The target is a DUF4440 domain-containing protein from Sphingobacteriaceae. Its binding site spans strands, helices and loops, mixing hydrophobic side chains with polar and acidic ones.

Target sequence: MESEILKLEAQLIAAILSSDVKVLDQLLHDELIFVNHLGMVLSKKEDLAPHISGDLKITELAVLNQQLHLFGDTCAVVVSKNIRGIYLDQPFENGVKFTRIWKLFNEHWKVIAASSVSC

The binder is a nanobody, starting from this sequence: QVQLQESGGGLVMTGGSLRLSCAVSGRTSTIKVAAWFRQAPGKEREFVSGMFWDDDRTYSADSVKDRFTISRDKTKNTVYLQMNSLKPEDTAVYYCAAHRGLLTGYVPNLRGAFYWGQGTQVTVSS

Predicted complex (target, then binder):
Amino acid sequence: MESEILKLEAQLIAAILSSDVKVLDQLLHDELIFVNHLGMVLSKKEDLAPHISGDLKITELAVLNQQLHLFGDTCAVVVSKNIRGIYLDQPFENGVKFTRIWKLFNEHWKVIAASSVSC
Amino acid sequence: QVQLQESGGGLVMTGGSLRLSCAVSGRTSTIKVAAWFRQAPGKEREFVSGMFWDDDRTYSADSVKDRFTISRDKTKNTVYLQMNSLKPEDTAVYYCAAHRGLLTGYVPNLRGAFYWGQGTQVTVSS
């Protein structure tokens, strides 16, 4: 169970780095609620839009710390990352801590909620 | 290019109200988010309130959410910040900001991607 979530987290990171919208679409629940560092509530469509448009290119993503808490068909993940990339033609580098909630639907885990804060 | 010009700052007593305006001109069709930030002396610029450009969704920092309201007049391309029940802690330079993209969770610190106004001073006296 925990090893499966670690694999899914690695797949999510690889998809983010490659802007692989097909994999992101498979891993994110259609009713995803994402709360960003400013308190904006974004949908799955809004979270994917910068990848689809090519406005977002993440060039480096280094996981610094990761914690998993499994609750049966639900897993909470807290991950600290250093991220570099280009957004809207502007280079960036940020430390970010994500909280993600994975839920098992039949035989497929999906992210149903997430939030990010600067660190 | 987008240009932002704030107005409406000034001196107000504790408990008073003030309405800030931000005239937005230029290529406004590229804007996805409008926001207000503030910077008190010796502090970092902090988020106050924001709104989606294409719909009525708004969001505010917890410290102001019951007292400040962001809005916009689409016919004038003007963004407002209504500030009620002002406290001395609200004293700051207030900046209007606009962003060409949605603020993703990957890029929390996107100062370089905002268009910024020049700022307007708000001073709340006791």

All structures and outcomes here come from a prediction model rather than measurement, so real binding may differ. Residues are numbered sequentially along each chain, not by an antibody scheme. Every substitution is in the binder, and each variant is compared with the parent, the best design so far.

## Positions 105 and 110

What happens on changing glycine 105 to aspartate and leucine 110 to phenylalanine, both in the CDR3 loop?

Result: Predicted binding is essentially unchanged, and the parent stays. Asp105 trades glycine's backbone hydrogen bond to target Ser116 for contact with target Phe34 and Asn36, but sits near the like charge of target Asp47. Phe110 keeps target Tyr87 and adds Gln90. Gains and costs may cancel.

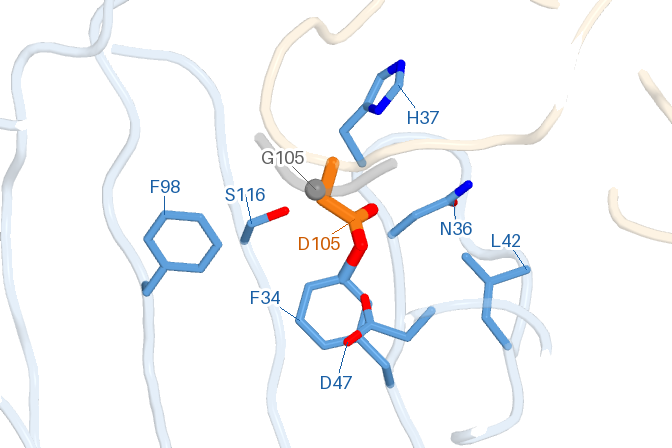
Glycine 105 to aspartate, with the old residue gray, the new one orange, and target residues including Phe34, Asn36 and Asp47 blue. The close-ups each come from a single predicted structure, whose polar contacts are dashed; only those that persist from model to model count as bonds in the text.

## Positions 52, 59, 100 and 108

What about phenylalanine 52 to tyrosine and tyrosine 59 to glutamate in CDR2, with arginine 100 to glutamine and proline 108 to isoleucine in CDR3?

Result: Predicted affinity is far lower, and none is kept. In the parent, both aromatic rings lie against target Met40, while Arg100 hydrogen-bonds to target Leu88 and Pro108 to target His37. The variant cannot be placed reliably, and no single substitution can be blamed.

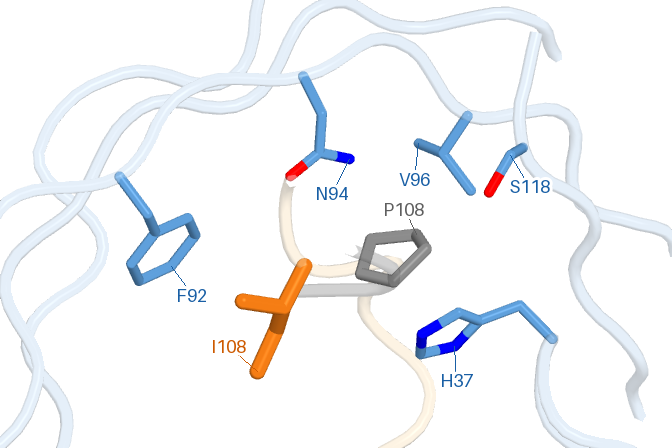
Proline 108 to isoleucine, with target His37, Asn94 and Val96.

## Position 104

How does changing threonine 104 to proline in CDR3 fare?

Result: The predicted effect is neutral, so threonine stays. Proline keeps the contacts with target Pro50 and Tyr87 and adds Leu56. Binder Pro108 loses its backbone hydrogen bond to target His37, perhaps offsetting that gain.

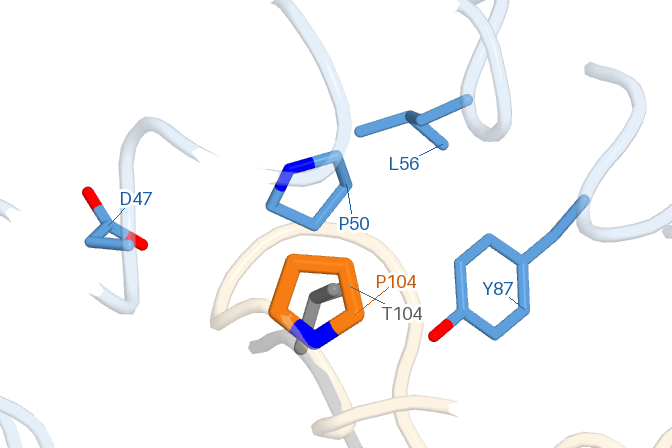
Threonine 104 to proline, with target Pro50, Leu56 and Tyr87.

## Positions 103 and 105

What follows from changing leucine 103 to isoleucine and glycine 105 to leucine?

Result: Predicted affinity is about the same, and neither is adopted. Ile103 retains the backbone hydrogen bond to target Asn36 but loses touch with Met40. Leu105 gives up the hydrogen bond to target Ser116 while reaching target residues including Phe34 and Phe98. There appears to be room here, though filling it brings no net gain in this pairing.

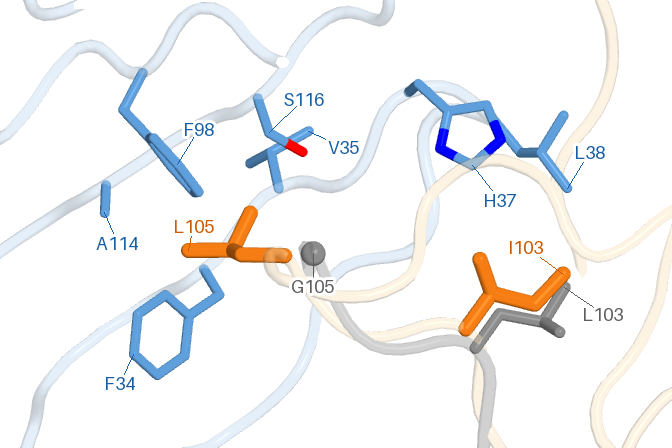
Glycine 105 to leucine and leucine 103 to isoleucine, with target Phe34, Leu38 and Phe98.

## Position 99

What does changing histidine 99 to tyrosine, early in CDR3, do?

Result: Predicted binding is reduced, so histidine remains. His99 rests against target Tyr87, whereas the variant has no dependable bound arrangement. The larger ring may fit poorly there.

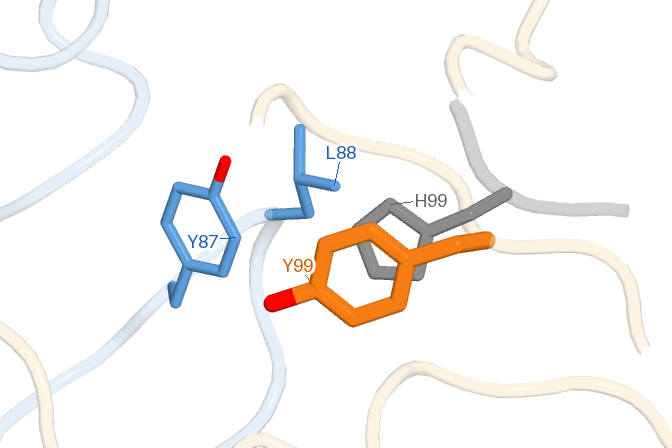
Histidine 99 to tyrosine, with target Tyr87 and Leu88.

## Position 106

How does the design respond to changing tyrosine 106 to glycine in CDR3?

Result: The predicted effect is strongly negative, and the parent stands. Tyr106 occupies a hydrophobic patch formed by target Ile16, Leu56, Ile58 and Phe98. Glycine removes the ring and loosens the backbone, which may explain why the binder's placement becomes uncertain.

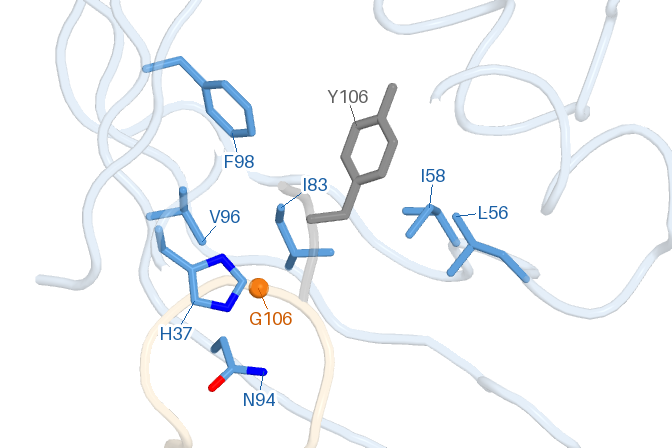
Tyrosine 106 to glycine, with target Leu56, Ile58 and Phe98.

## Position 104 again

What comes of changing threonine 104 to methionine?

Result: Predicted affinity is much higher, and this becomes the parent. Methionine keeps target Pro50 and Tyr87 and extends to Leu42 and Asp47, suggesting that its long, flexible chain covers surface that threonine and proline miss. Nearby, binder Tyr106 gains a backbone hydrogen bond to target Asn94, and binder Asn109 replaces Pro108 in bonding to target His37.

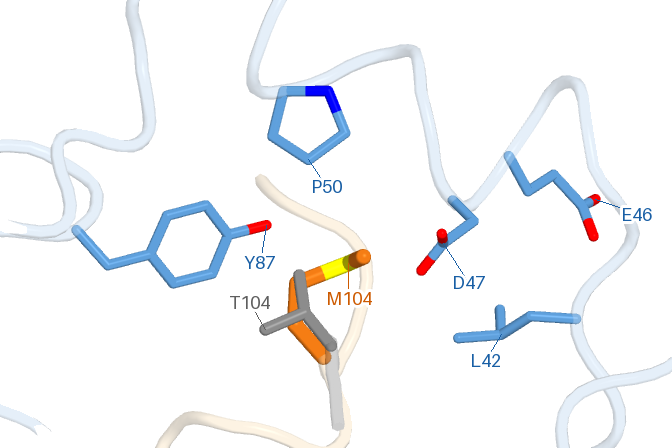
Threonine 104 to methionine, with target Leu42, Asp47 and Pro50.

## Position 101

With Met104 in place, what about glycine 101 to glutamine in CDR3?

Result: Predicted binding is sharply reduced, and glycine stays. Gly101 only grazes target Tyr87 and Leu88, and the variant yields no trustworthy complex. This version of the loop may need glycine's small size or flexibility.

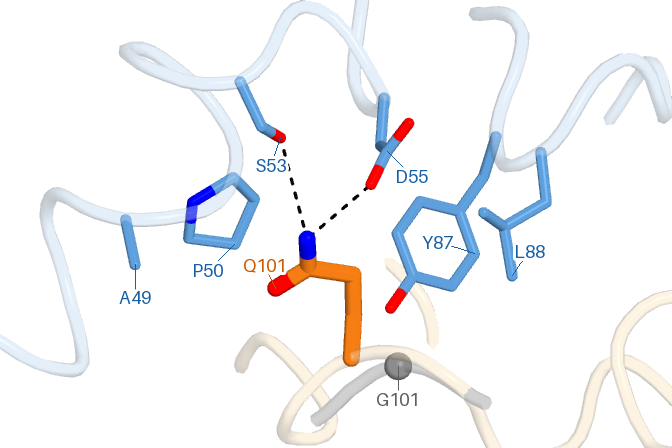
Glycine 101 to glutamine, with target Pro50, Tyr87 and Leu88.

## Positions 52 and 107

What is the effect of phenylalanine 52 to asparagine together with valine 107 to aspartate?

Result: The pair has far lower predicted affinity and is dropped. In the parent, Phe52 covers target Met40 and Leu42, and Val107 in CDR3 meets target Tyr87 and Phe92. Polar replacements probably suit these greasy surfaces poorly, but the variant's position is unresolved and the substitutions cannot be separated.

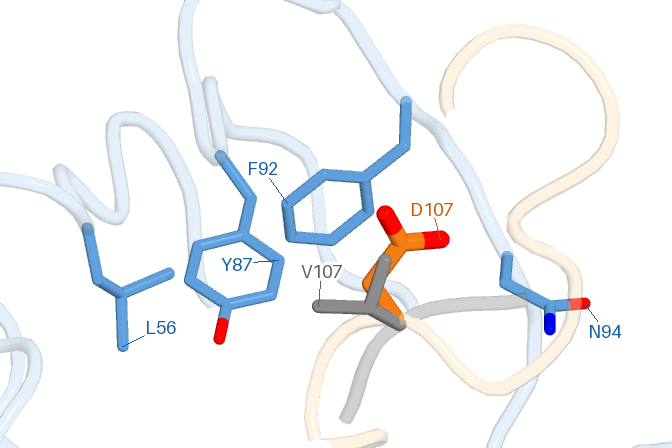
Valine 107 to aspartate, with target Tyr87 and Phe92.

## Position 59

How does changing tyrosine 59 to phenylalanine in CDR2 turn out?

Result: Predicted binding is improved, and Phe59 joins Met104 in the parent. Removing the hydroxyl costs a hydrogen bond to the backbone of target Val41, but the ring keeps target Gly39 and Met40 and now meets Leu38. Binder Leu102 and Leu103 also gain contact with target Met40. Hydrophobic packing seems to outweigh the lost bond.

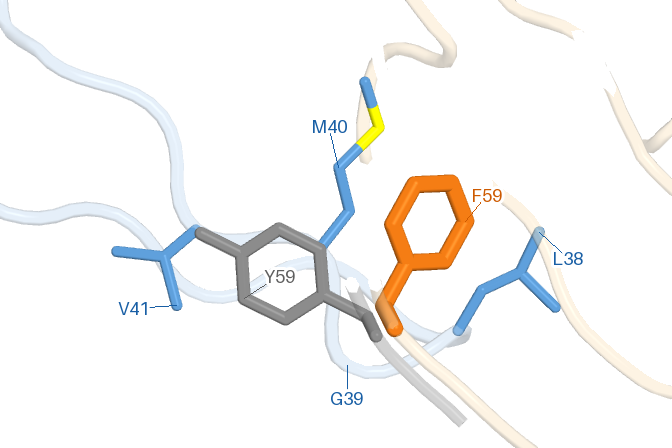
Tyrosine 59 to phenylalanine, with target Leu38, Gly39, Met40 and Val41.

## Position 101 again

What does glycine 101 to glutamine do in the Phe59 parent?

Result: The predicted effect is again strongly negative, so the parent is retained. Gln101 lies against target Pro50, Tyr87 and Leu88 and hydrogen-bonds to target Asp55. However, binder Leu102 loses target Met40, and binder Met104 loses target Leu42. Glutamine may be making its contacts at its neighbours' expense.

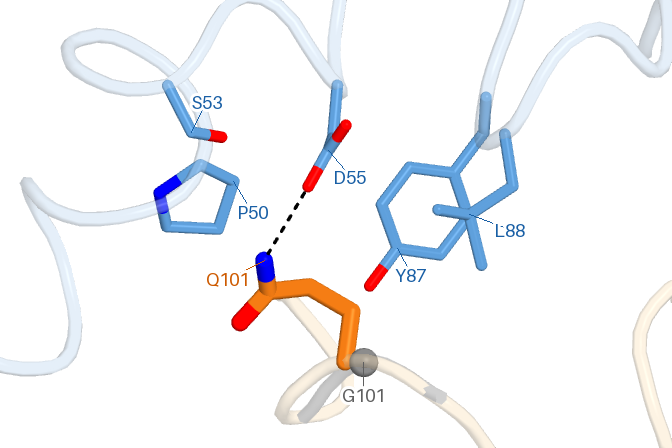
Glycine 101 to glutamine, with target Pro50, Asp55 and Tyr87.

## Positions 59 and 106

What happens with phenylalanine 59 to asparagine and tyrosine 106 to tryptophan?

Result: Predicted affinity is much lower, and neither is carried forward. Asparagine removes the ring lying along target Leu38 to Met40, while tryptophan may be too bulky for tyrosine's place against target Leu56, Ile58 and Phe98. The modelled complex is unreliable, and either or both could be responsible.

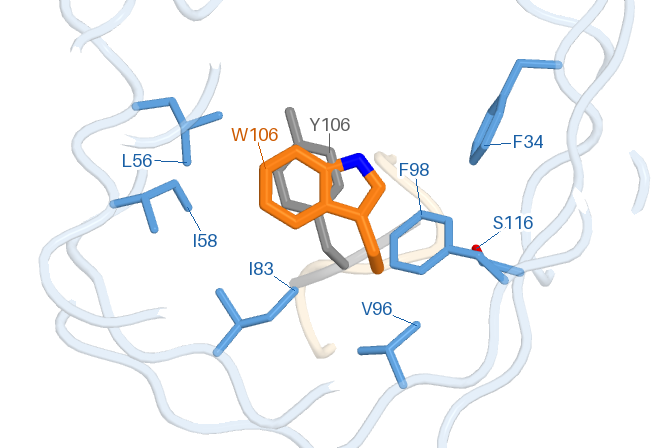
Tyrosine 106 to tryptophan, with target Leu56, Ile58 and Phe98.

## Positions 108 and 112

How do proline 108 to isoleucine and glycine 112 to serine, both in CDR3, fare together?

Result: The predicted effect is positive, and both enter the parent. Where proline touches target Phe92 and Asn94, isoleucine meets target His37, Asn94, Val96 and Ser118, with backbone hydrogen bonds to His37 and Asn94. Unlike proline, it has a backbone NH to donate. Ser112, like glycine, only brushes target Gln90, so the contacts point toward Ile108, though no variant isolates it.

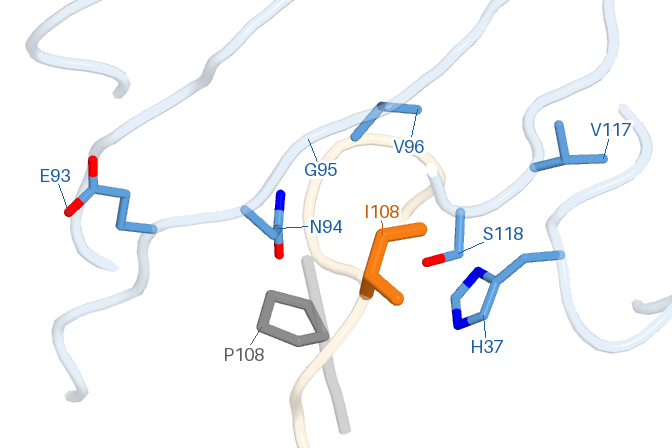
Proline 108 to isoleucine, with target His37, Asn94, Val96 and Ser118.

## Positions 99, 101, 102 and 104

What about combining histidine 99 to leucine, glycine 101 to glutamine, leucine 102 to methionine and methionine 104 to threonine?

Result: Predicted affinity is higher, and the whole set is carried forward. Leu99 settles against target Leu88, which histidine only skims. Gln101 touches target Pro50 and hydrogen-bonds to target Ser53, Asp55 and, through its backbone, Tyr87. Met102 keeps target Glu46 and Tyr87 but releases Met40 and Leu42, while Thr104 touches just target Pro50 and Leu56.

Both earlier Gln101 variants contain Met104, and both side chains contact target Pro50. The smaller threonine may therefore make room for glutamine, although the substitutions at 99 and 102 could also matter.

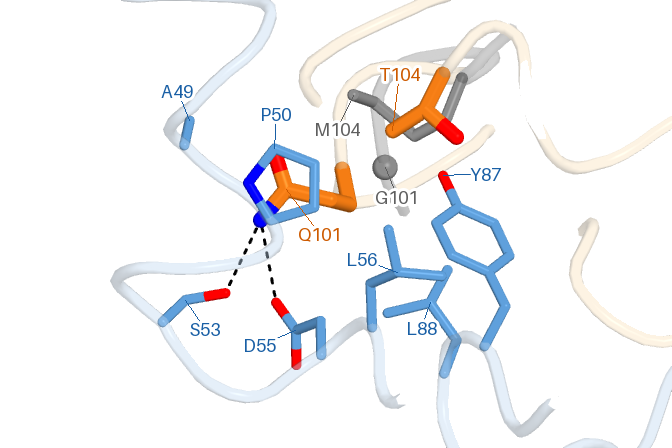
Methionine 104 to threonine and glycine 101 to glutamine, with target Pro50, Ser53 and Asp55.

## Position 113

What does changing alanine 113 to valine, late in CDR3, do?

Result: Predicted binding is effectively unchanged, and alanine stays. Valine keeps target Tyr87 and Leu88 and adds Gln90, but hydrophobic bulk against that polar residue may offer little.

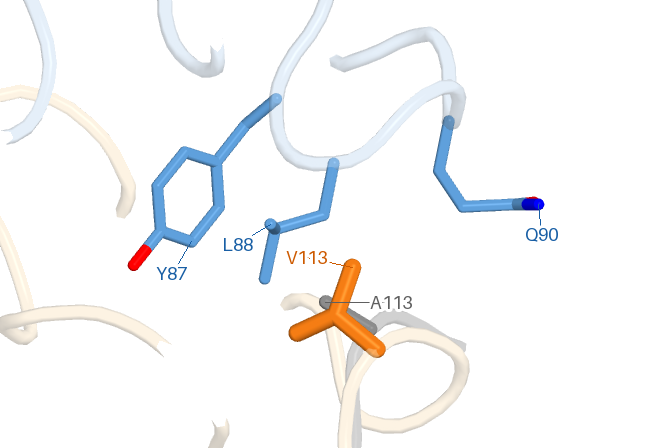
Alanine 113 to valine, with target Tyr87, Leu88 and Gln90.

## Position 57

What follows from changing arginine 57 to lysine in CDR2?

Result: Predicted affinity is far lower, so arginine remains. Arg57 forms a salt bridge with target Glu46 and a hydrogen bond to the backbone of target Val41. The lysine variant cannot be positioned with confidence. It preserves the charge, but its amine may be unable to span both partners as arginine's broad guanidinium group does.

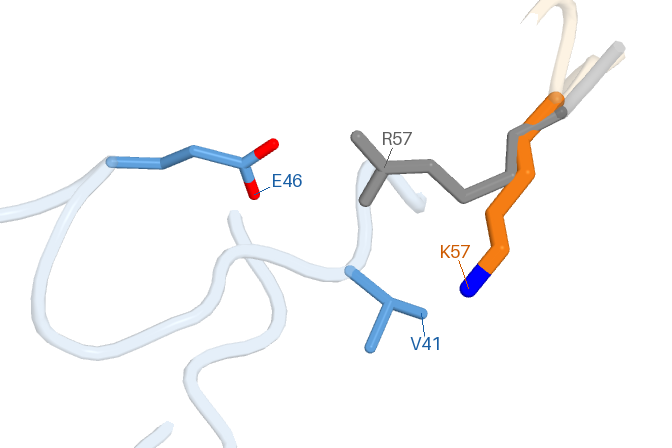
Arginine 57 to lysine, overlaid on the parent's pose, with target Val41 and Glu46.

## Position 107

How does the design respond to changing valine 107 to tyrosine?

Result: Predicted binding is greatly reduced, and valine is kept. Tyrosine still touches target Phe92 but loses Tyr87, and binder Ile108 loses its backbone hydrogen bond to target Asn94. The large ring probably displaces this stretch of the loop.

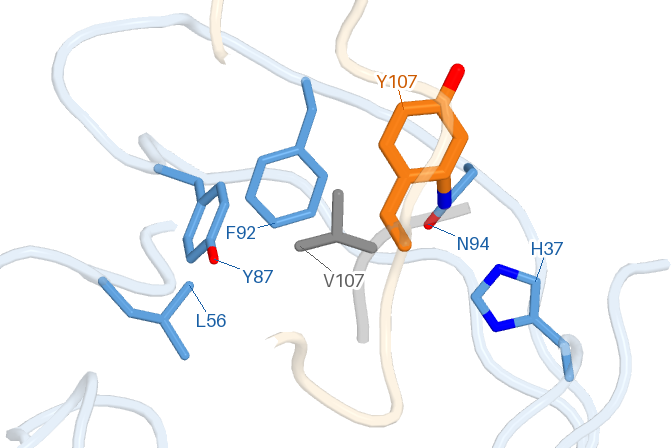
Valine 107 to tyrosine, with target Tyr87, Phe92 and Asn94.

## The overall best design

The best design carries Phe59, Leu99, Gln101, Met102, Ile108 and Ser112, with position 104 back at threonine. Its predicted affinity is far higher than the starting design's, and its interface is modelled with confidence.

Final sequence: QVQLQESGGGLVMTGGSLRLSCAVSGRTSTIKVAAWFRQAPGKEREFVSGMFWDDDRTFSADSVKDRFTISRDKTKNTVYLQMNSLKPEDTAVYYCAALRQMLTGYVINLRSAFYWGQGTQVTVSS

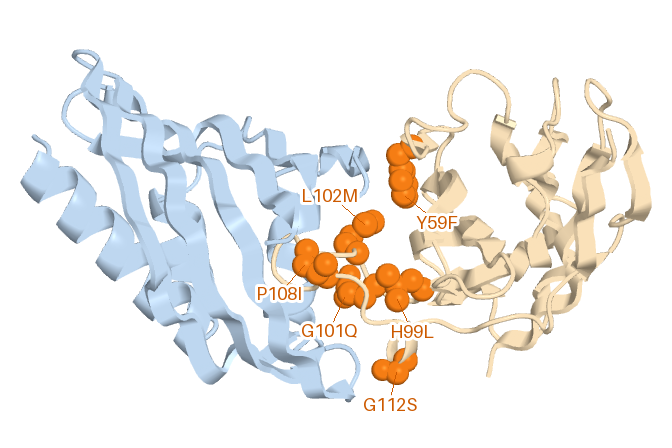
The final complex, with the target pale blue, the binder pale orange, and side chains that differ from the start as orange spheres.

## What this target wants

The predictions favor an interface carried mainly by CDR3. They support tyrosine at 106 on the target's hydrophobic patch around Leu56, Ile58 and Phe98, and compact valine at 107 against target Tyr87 and Phe92. Isoleucine at 108, adopted alongside Ser112, adds packing and a backbone bond to target Asn94. Near target Pro50, the preference depends on context: glycine at 101 alongside Met104 or, better still, hydrogen-bonding Gln101 with Leu99, Met102 and Thr104.

In CDR2, the favored design has phenylalanines at 52 and 59 around target Met40, and arginine at 57 facing target Glu46.

The predictions argue against lysine at 57, tyrosine at 99 or 107, glycine at 106, and adding Gln101 alone to a Met104 loop. Polar replacements at 52, 59 and 107 and tryptophan at 106 also look unfavorable, though they appear only in combinations. Extra bulk at 105, 110 or 113 adds contacts without a clear predicted benefit.